# Editing a nanobody against a Spirosoma DUF2442 domain-containing protein

Target: MTSLENNIVDKPATDPVDQLILERGLRIKQLFFSVEMDRMLILLTNGNVLNLRLSQYERLKNATSVQLLQYSLIGNGIAVSWDELDEDLSLKGFIKQAALTNAVRQLEVAV

Starting nanobody, numbered sequentially: EVQLVESGGGLVQAGGSLRLSCVASGISARLILAAWYRQPPGNERDWVATIEGSNRNYADSVKGRFTVSRDNAKNTLYLQMNSLEPEDTATYYCWDDLRQIWGQGTLVTVSS

All structures and binding outcomes here are computed predictions, not measurements.

## R30Y + S54H

Q: Binder R30 packs against target I74, hydrogen-bonds to S81 and forms salt bridges with D83 and D88. Binder S54 touches target R59 and hydrogen-bonds to E87. With R30Y + S54H, is predicted binding increased, decreased or unchanged?

A: Decreased, so the starting design remains the current lead. No reliable pose emerges, but tyrosine lacks the charge that pairs with the two target aspartates, a plausible cost.

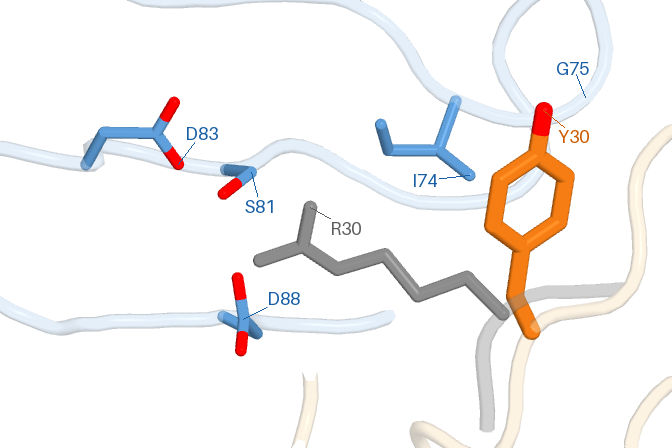
R30Y near target I74, S81, D83 and D88, with the old side chain gray, the new orange and target residues blue. Each close-up shows one of several predicted models, with close polar atoms joined by dashes; the description keeps to bonds found in a majority of the models.

## L33D + Q100G

Q: Binder L33 grazes target S90 and K92, while binder Q100 hydrogen-bonds to target D18 and rests against L22. What is expected of L33D + Q100G?

A: Comparable predicted binding, and the current lead stays. Binder D33 hydrogen-bonds to target S90, while G100 makes no lasting contact. As the pose shifts, binder S28 bonds to the target G75 backbone and binder S54 lets go of target E87. Gains and losses may cancel.

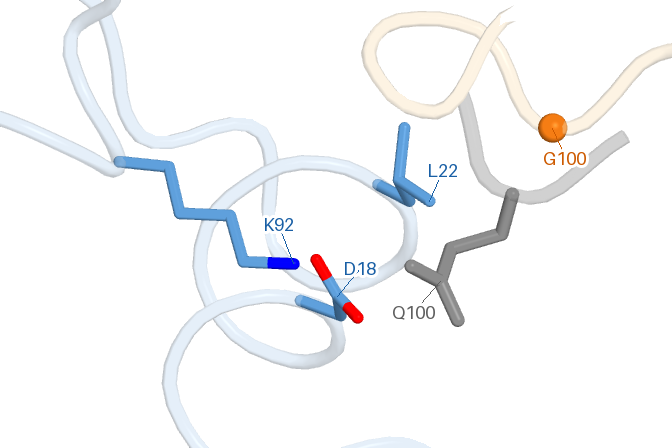
Q100G beside target D18, L22 and K92.

## A34V + Q100K

Q: Binder A34 has no steady contact, and Q100 meets target D18 and L22. If built, would A34V + Q100K beat the current lead?

A: The prediction is yes, and both edits are kept. V34 still makes no steady contact. K100 forms a salt bridge with target D18 and lies against L22, though near the positive K92. In the shifted pose, binder E52 hydrogen-bonds to the target S90 backbone, and binder L98 leaves target I78. The new polar contacts probably outweigh the costs.

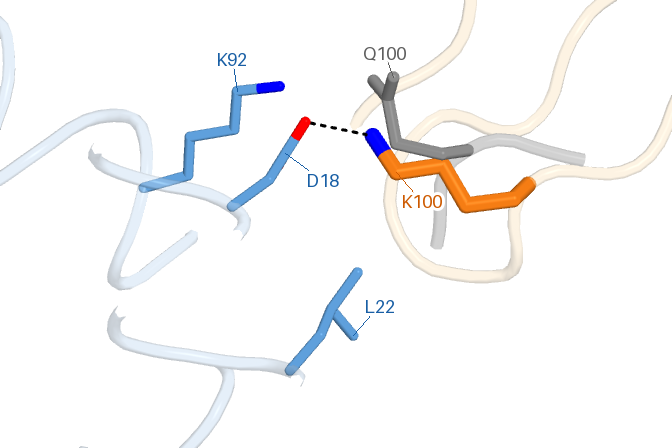
Q100K beside target D18, L22 and K92.

## R56K + L98V

Q: Binder R56 has no stable contact, and L98, in CDR3, rests on target S90. Which way does R56K + L98V move predicted affinity?

A: Upward, and this mutant becomes the current lead. K56 remains uninvolved, while V98 packs against target I78, plausibly a better partner for a hydrophobic side chain than serine. Binder R30 gains packing on target D88, although binder S54 and N72 lose contacts, so the explanation is incomplete.

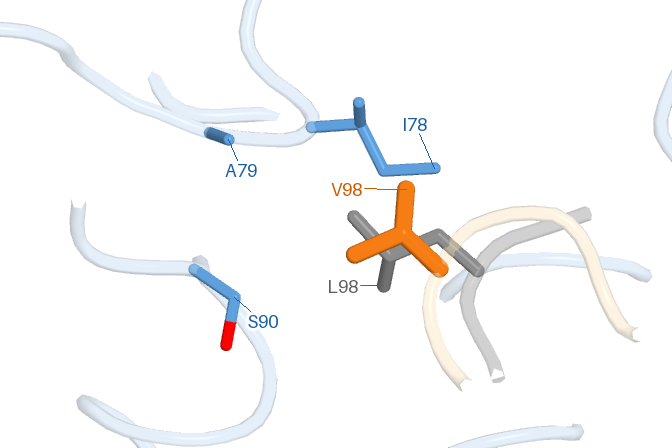
L98V with target I78, A79 and S90.

## I32L + G53V + V98W

Q: Binder I32 sits against target A79, D88, L89 and S90. Binder G53 skims target E87 through L89, and binder V98 touches target I78. Does I32L + G53V + V98W increase predicted binding, decrease it or leave it unchanged?

A: It decreases sharply, and the current lead stays. No dependable pose is found. Added bulk or altered branching may spoil the fit against the target's strands.

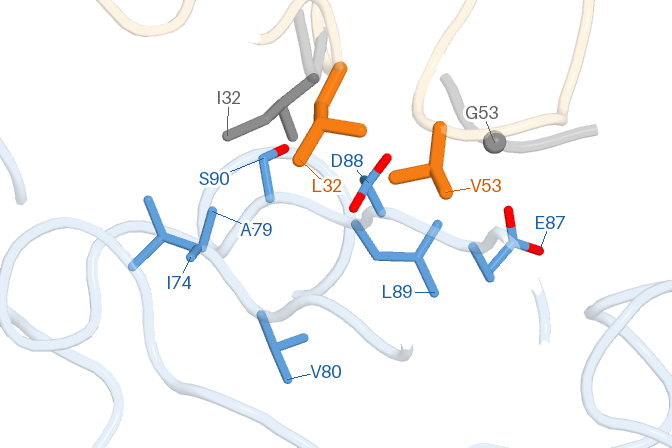
I32L + G53V laid onto the earlier pose, near target A79 and E87 through S90.

## A29S + G53T + R99K

Q: Binder A29 and R99 lack steady contacts, and G53, in CDR2, only brushes target E87 through L89. What outcome is expected for A29S + G53T + R99K?

A: Improved predicted binding, and all three edits join the current lead. The pose adjusts, with T53 hydrogen-bonding to target E87 and packing against L89. S29 and K99 remain unengaged. Threonine's hydroxyl and methyl groups seem suited to this mixed surface, though its contribution is not isolated.

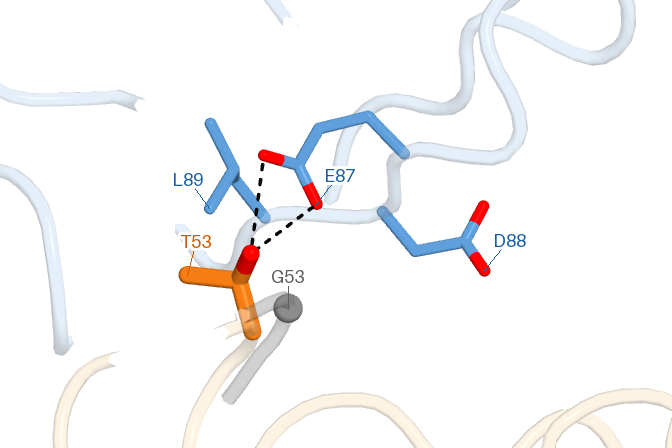
G53T with target E87, D88 and L89.

## W95F + V98M + K100R

Q: Binder W95 has no lasting contact, V98 touches target I78, and K100 meets target D18 and L22. Would W95F + V98M + K100R outperform the current lead?

A: No, it is predicted to fall far short and is dropped. F95 makes no steady contact, M98 reaches target I78 and S90, and R100 keeps lysine's contacts. However, the pose moves, and binder I32 and T53 both lose packing on target L89. That loss may matter more than the contacts gained elsewhere.

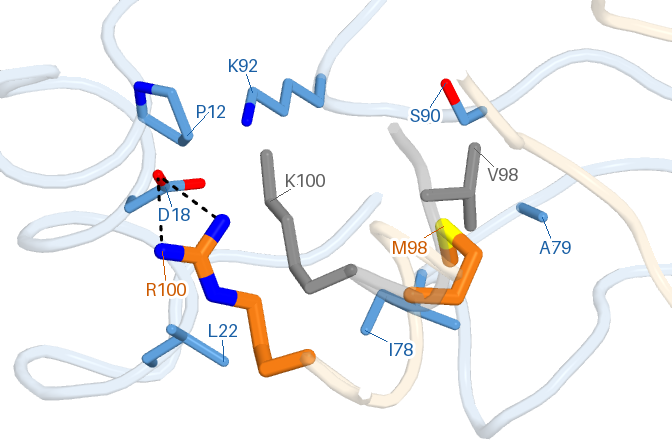
V98M + K100R with target D18, L22, I78, S90 and K92.

## L33F + D97L

Q: Binder L33 and D97 both lean on target K92, with D97 forming a salt bridge to it despite the nearby negative target D18. In which direction does L33F + D97L shift predicted affinity?

A: Steeply downward, so neither edit is kept. The mutant cannot be placed confidently. Leucine removes the repulsion but also the salt bridge, probably a poor trade, and phenylalanine may crowd the site.

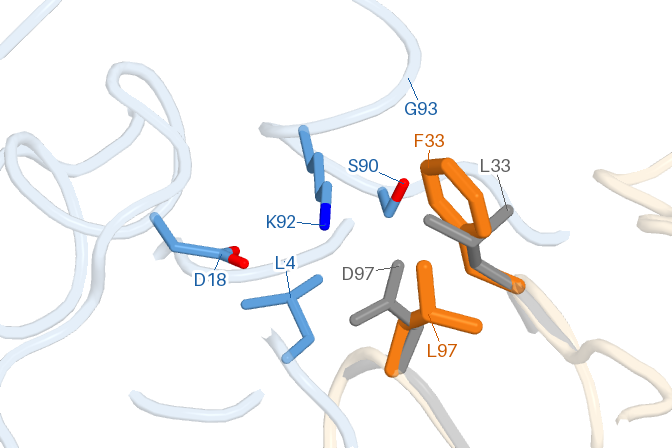
L33F + D97L laid onto the earlier pose, near target D18, S90 and K92.

## R30Q + L31N + T53N

Q: Binder R30 engages target S81, D83 and D88, binder L31 grazes target D88, and binder T53 meets target E87 and L89. Is predicted binding higher, lower or unchanged with R30Q + L31N + T53N?

A: Much lower, and the current lead holds. There is no trustworthy pose. Glutamine, like tyrosine earlier, cannot form arginine's salt bridges, which suggests that charge matters at position 30, although the other edits may contribute.

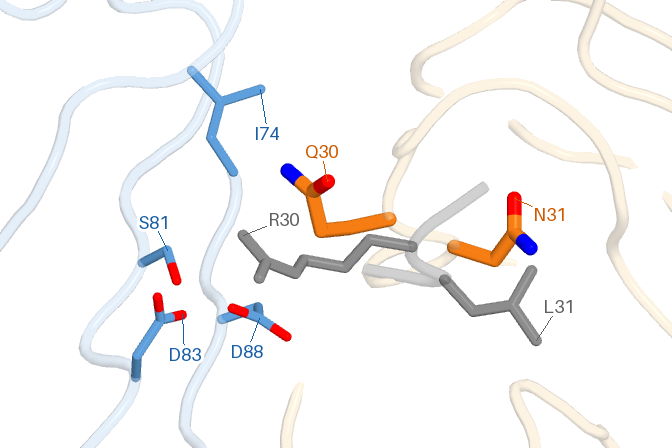
R30Q + L31N laid onto the earlier pose, near target I74, S81, D83 and D88.

## S54R + K100Y

Q: Binder S54 now just brushes target E58, and binder K100 pairs with target D18 while touching L22. How is S54R + K100Y expected to compare with the current lead?

A: Predicted binding is impaired, and the edits are set aside. In a shifted pose, R54 touches target E58 but approaches the positive R59. Y100 packs against target P12, D18 and L22 and hydrogen-bonds to D18. The extra packing apparently fails to offset a lost salt bridge and a new repulsion.

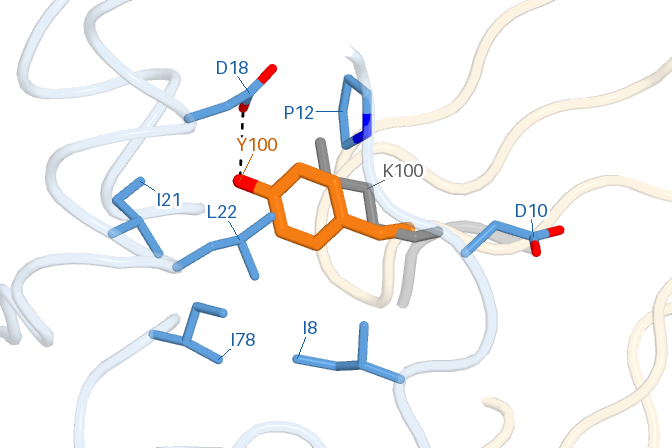
K100Y with target P12, D18 and L22.

## I32F + L33K

Q: In CDR1, I32 lies along target D88 through S90, and L33 touches target K92. Would I32F + L33K beat the current lead?

A: No, predicted binding is far weaker, and the mutant is discarded. It has no convincing pose. Phenylalanine may be too bulky against the strand, and the new lysine may repel target K92.

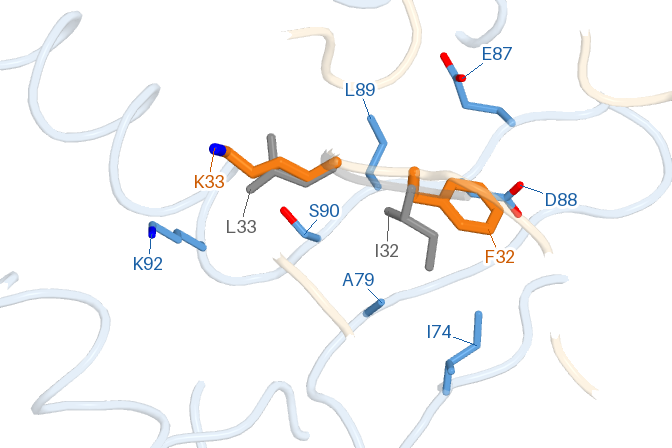
I32F + L33K laid onto the earlier pose, near target D88, L89, S90 and K92.

## I32T + E52Y

Q: Binder I32 covers target D88 through S90, while binder E52 touches target L89 and hydrogen-bonds to the S90 backbone and side chain. Where does I32T + E52Y send predicted affinity?

A: Far downward, leaving the current lead in place. No reliable pose results. Threonine offers less hydrophobic surface, and tyrosine probably cannot reproduce glutamate's hydrogen bonds.

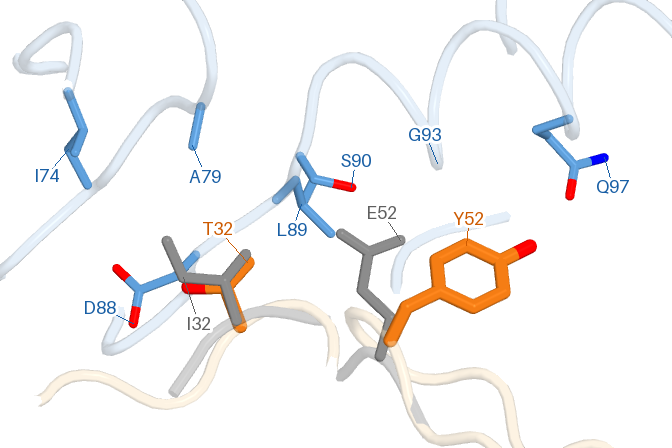
I32T + E52Y laid onto the earlier pose, near target D88, L89, S90 and G93.

## N57D + V98I + K100N

Q: Binder N57 has no steady contact, V98 touches target I78, and K100 meets target D18 and L22. Does N57D + V98I + K100N raise, lower or preserve predicted binding?

A: It lowers it greatly, and nothing is carried forward. The pose is uncertain. Short, neutral asparagine cannot form a salt bridge with target D18, which may be part of the cause.

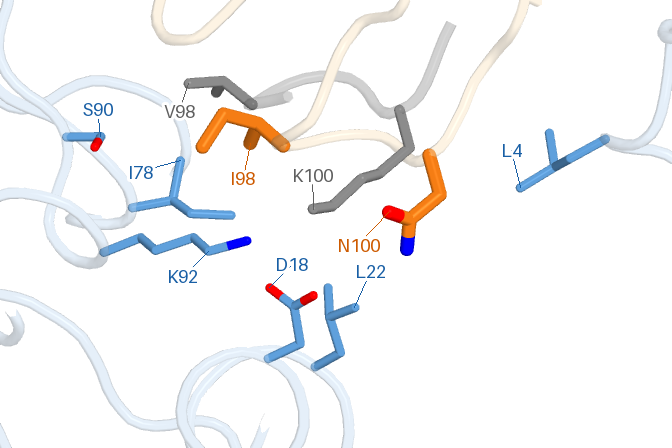
V98I + K100N with target D18, L22, I78 and K92.

## V98I + K100Q

Q: Binder V98 rests on target I78, and binder K100 pairs with target D18 beside L22. What is expected of V98I + K100Q?

A: Severely impaired predicted binding, so the current lead stays. I98 still touches target I78 and Q100 still touches target L22, but the salt bridge disappears. The pose shifts, costing binder T53 its packing on target L89. Both losses plausibly contribute.

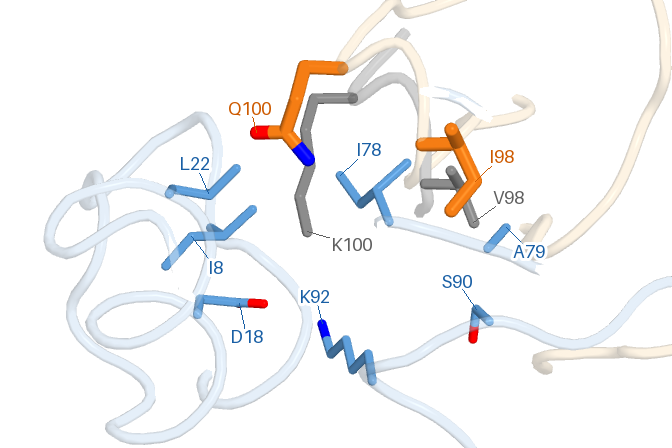
V98I + K100Q with target D18, L22, I78 and S90.

## V98L + K100Q

Q: V98L + K100Q restores two starting residues where the current lead contacts target I78, D18 and L22. Would this mutant come out ahead?

A: No, it is predicted to trail badly and is not kept. L98 touches target I78 and S90, while Q100 holds only target L22. Again the salt bridge is lost, the pose moves and binder T53 leaves target L89. This suggests that CDR3 edits can disturb packing elsewhere.

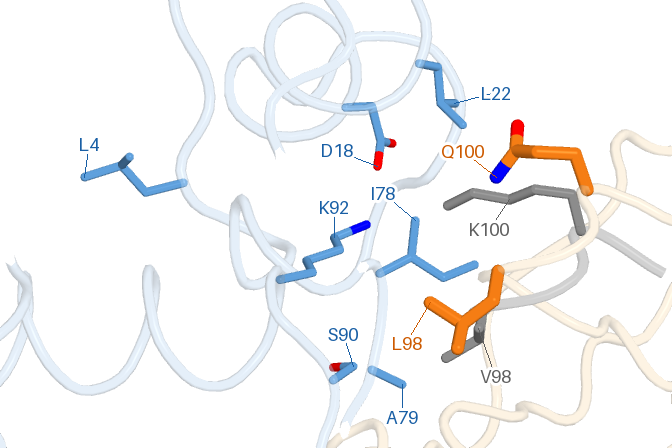
V98L + K100Q with target D18, L22, I78 and S90.

## I32R + E52T

Q: Binder I32 packs along target D88 through S90, and binder E52 engages target L89 and S90. Which way does I32R + E52T shift predicted affinity?

A: Sharply downward, and the current lead stands. No credible pose is found. Long, charged arginine may fit isoleucine's site poorly, and threonine may be too short to reach target S90.

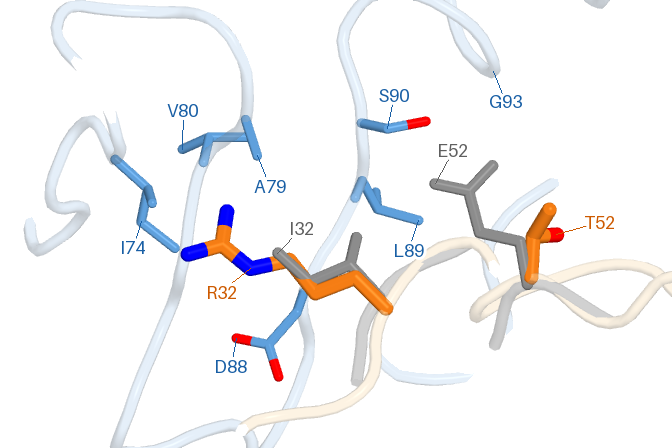
I32R + E52T laid onto the earlier pose, near target A79, D88, L89 and S90.

## What this target wants from a binder

The best design carries A29S + A34V + G53T + R56K + L98V + R99K + Q100K. It is predicted to bind far better than the start, with moderate confidence in the modelled interface.

Final nanobody: EVQLVESGGGLVQAGGSLRLSCVASGISSRLILVAWYRQPPGNERDWVATIETSNKNYADSVKGRFTVSRDNAKNTLYLQMNSLEPEDTATYYCWDDVKKIWGQGTLVTVSS

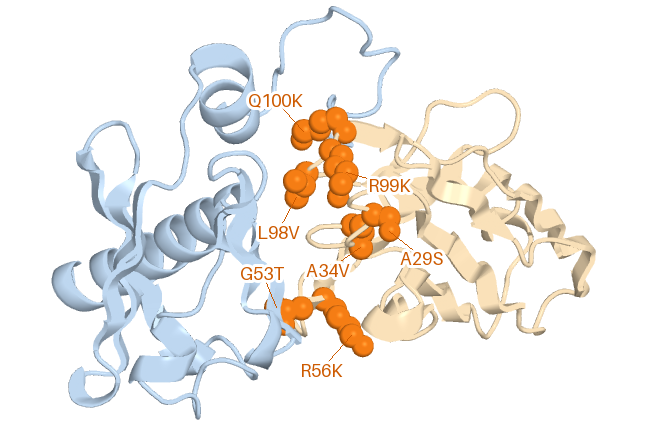
The final complex, with the target pale blue, the binder pale orange and side chains that differ from the start as orange spheres.

Because edits always come in groups, preferences at single positions are inferences. Along the target's strands, the predictions favor a positive binder R30 for target D83 and D88, and a branched, hydrophobic I32 against target D88 through S90. They also favor binder E52 and T53, which hydrogen-bond to target S90 and E87 respectively while both pack against L89.

In CDR3, they favor an acidic D97 for target K92, which binder L33 also touches, a compact V98 against target I78, and K100 spanning target D18 and L22. That last salt bridge is no guarantee, since the mutant carrying R100 keeps it and still fares poorly.

The predictions argue against combinations that neutralize binder R30, D97 or K100, replace I32 or E52, enlarge V98, or add further positive charge beside target R59 or K92.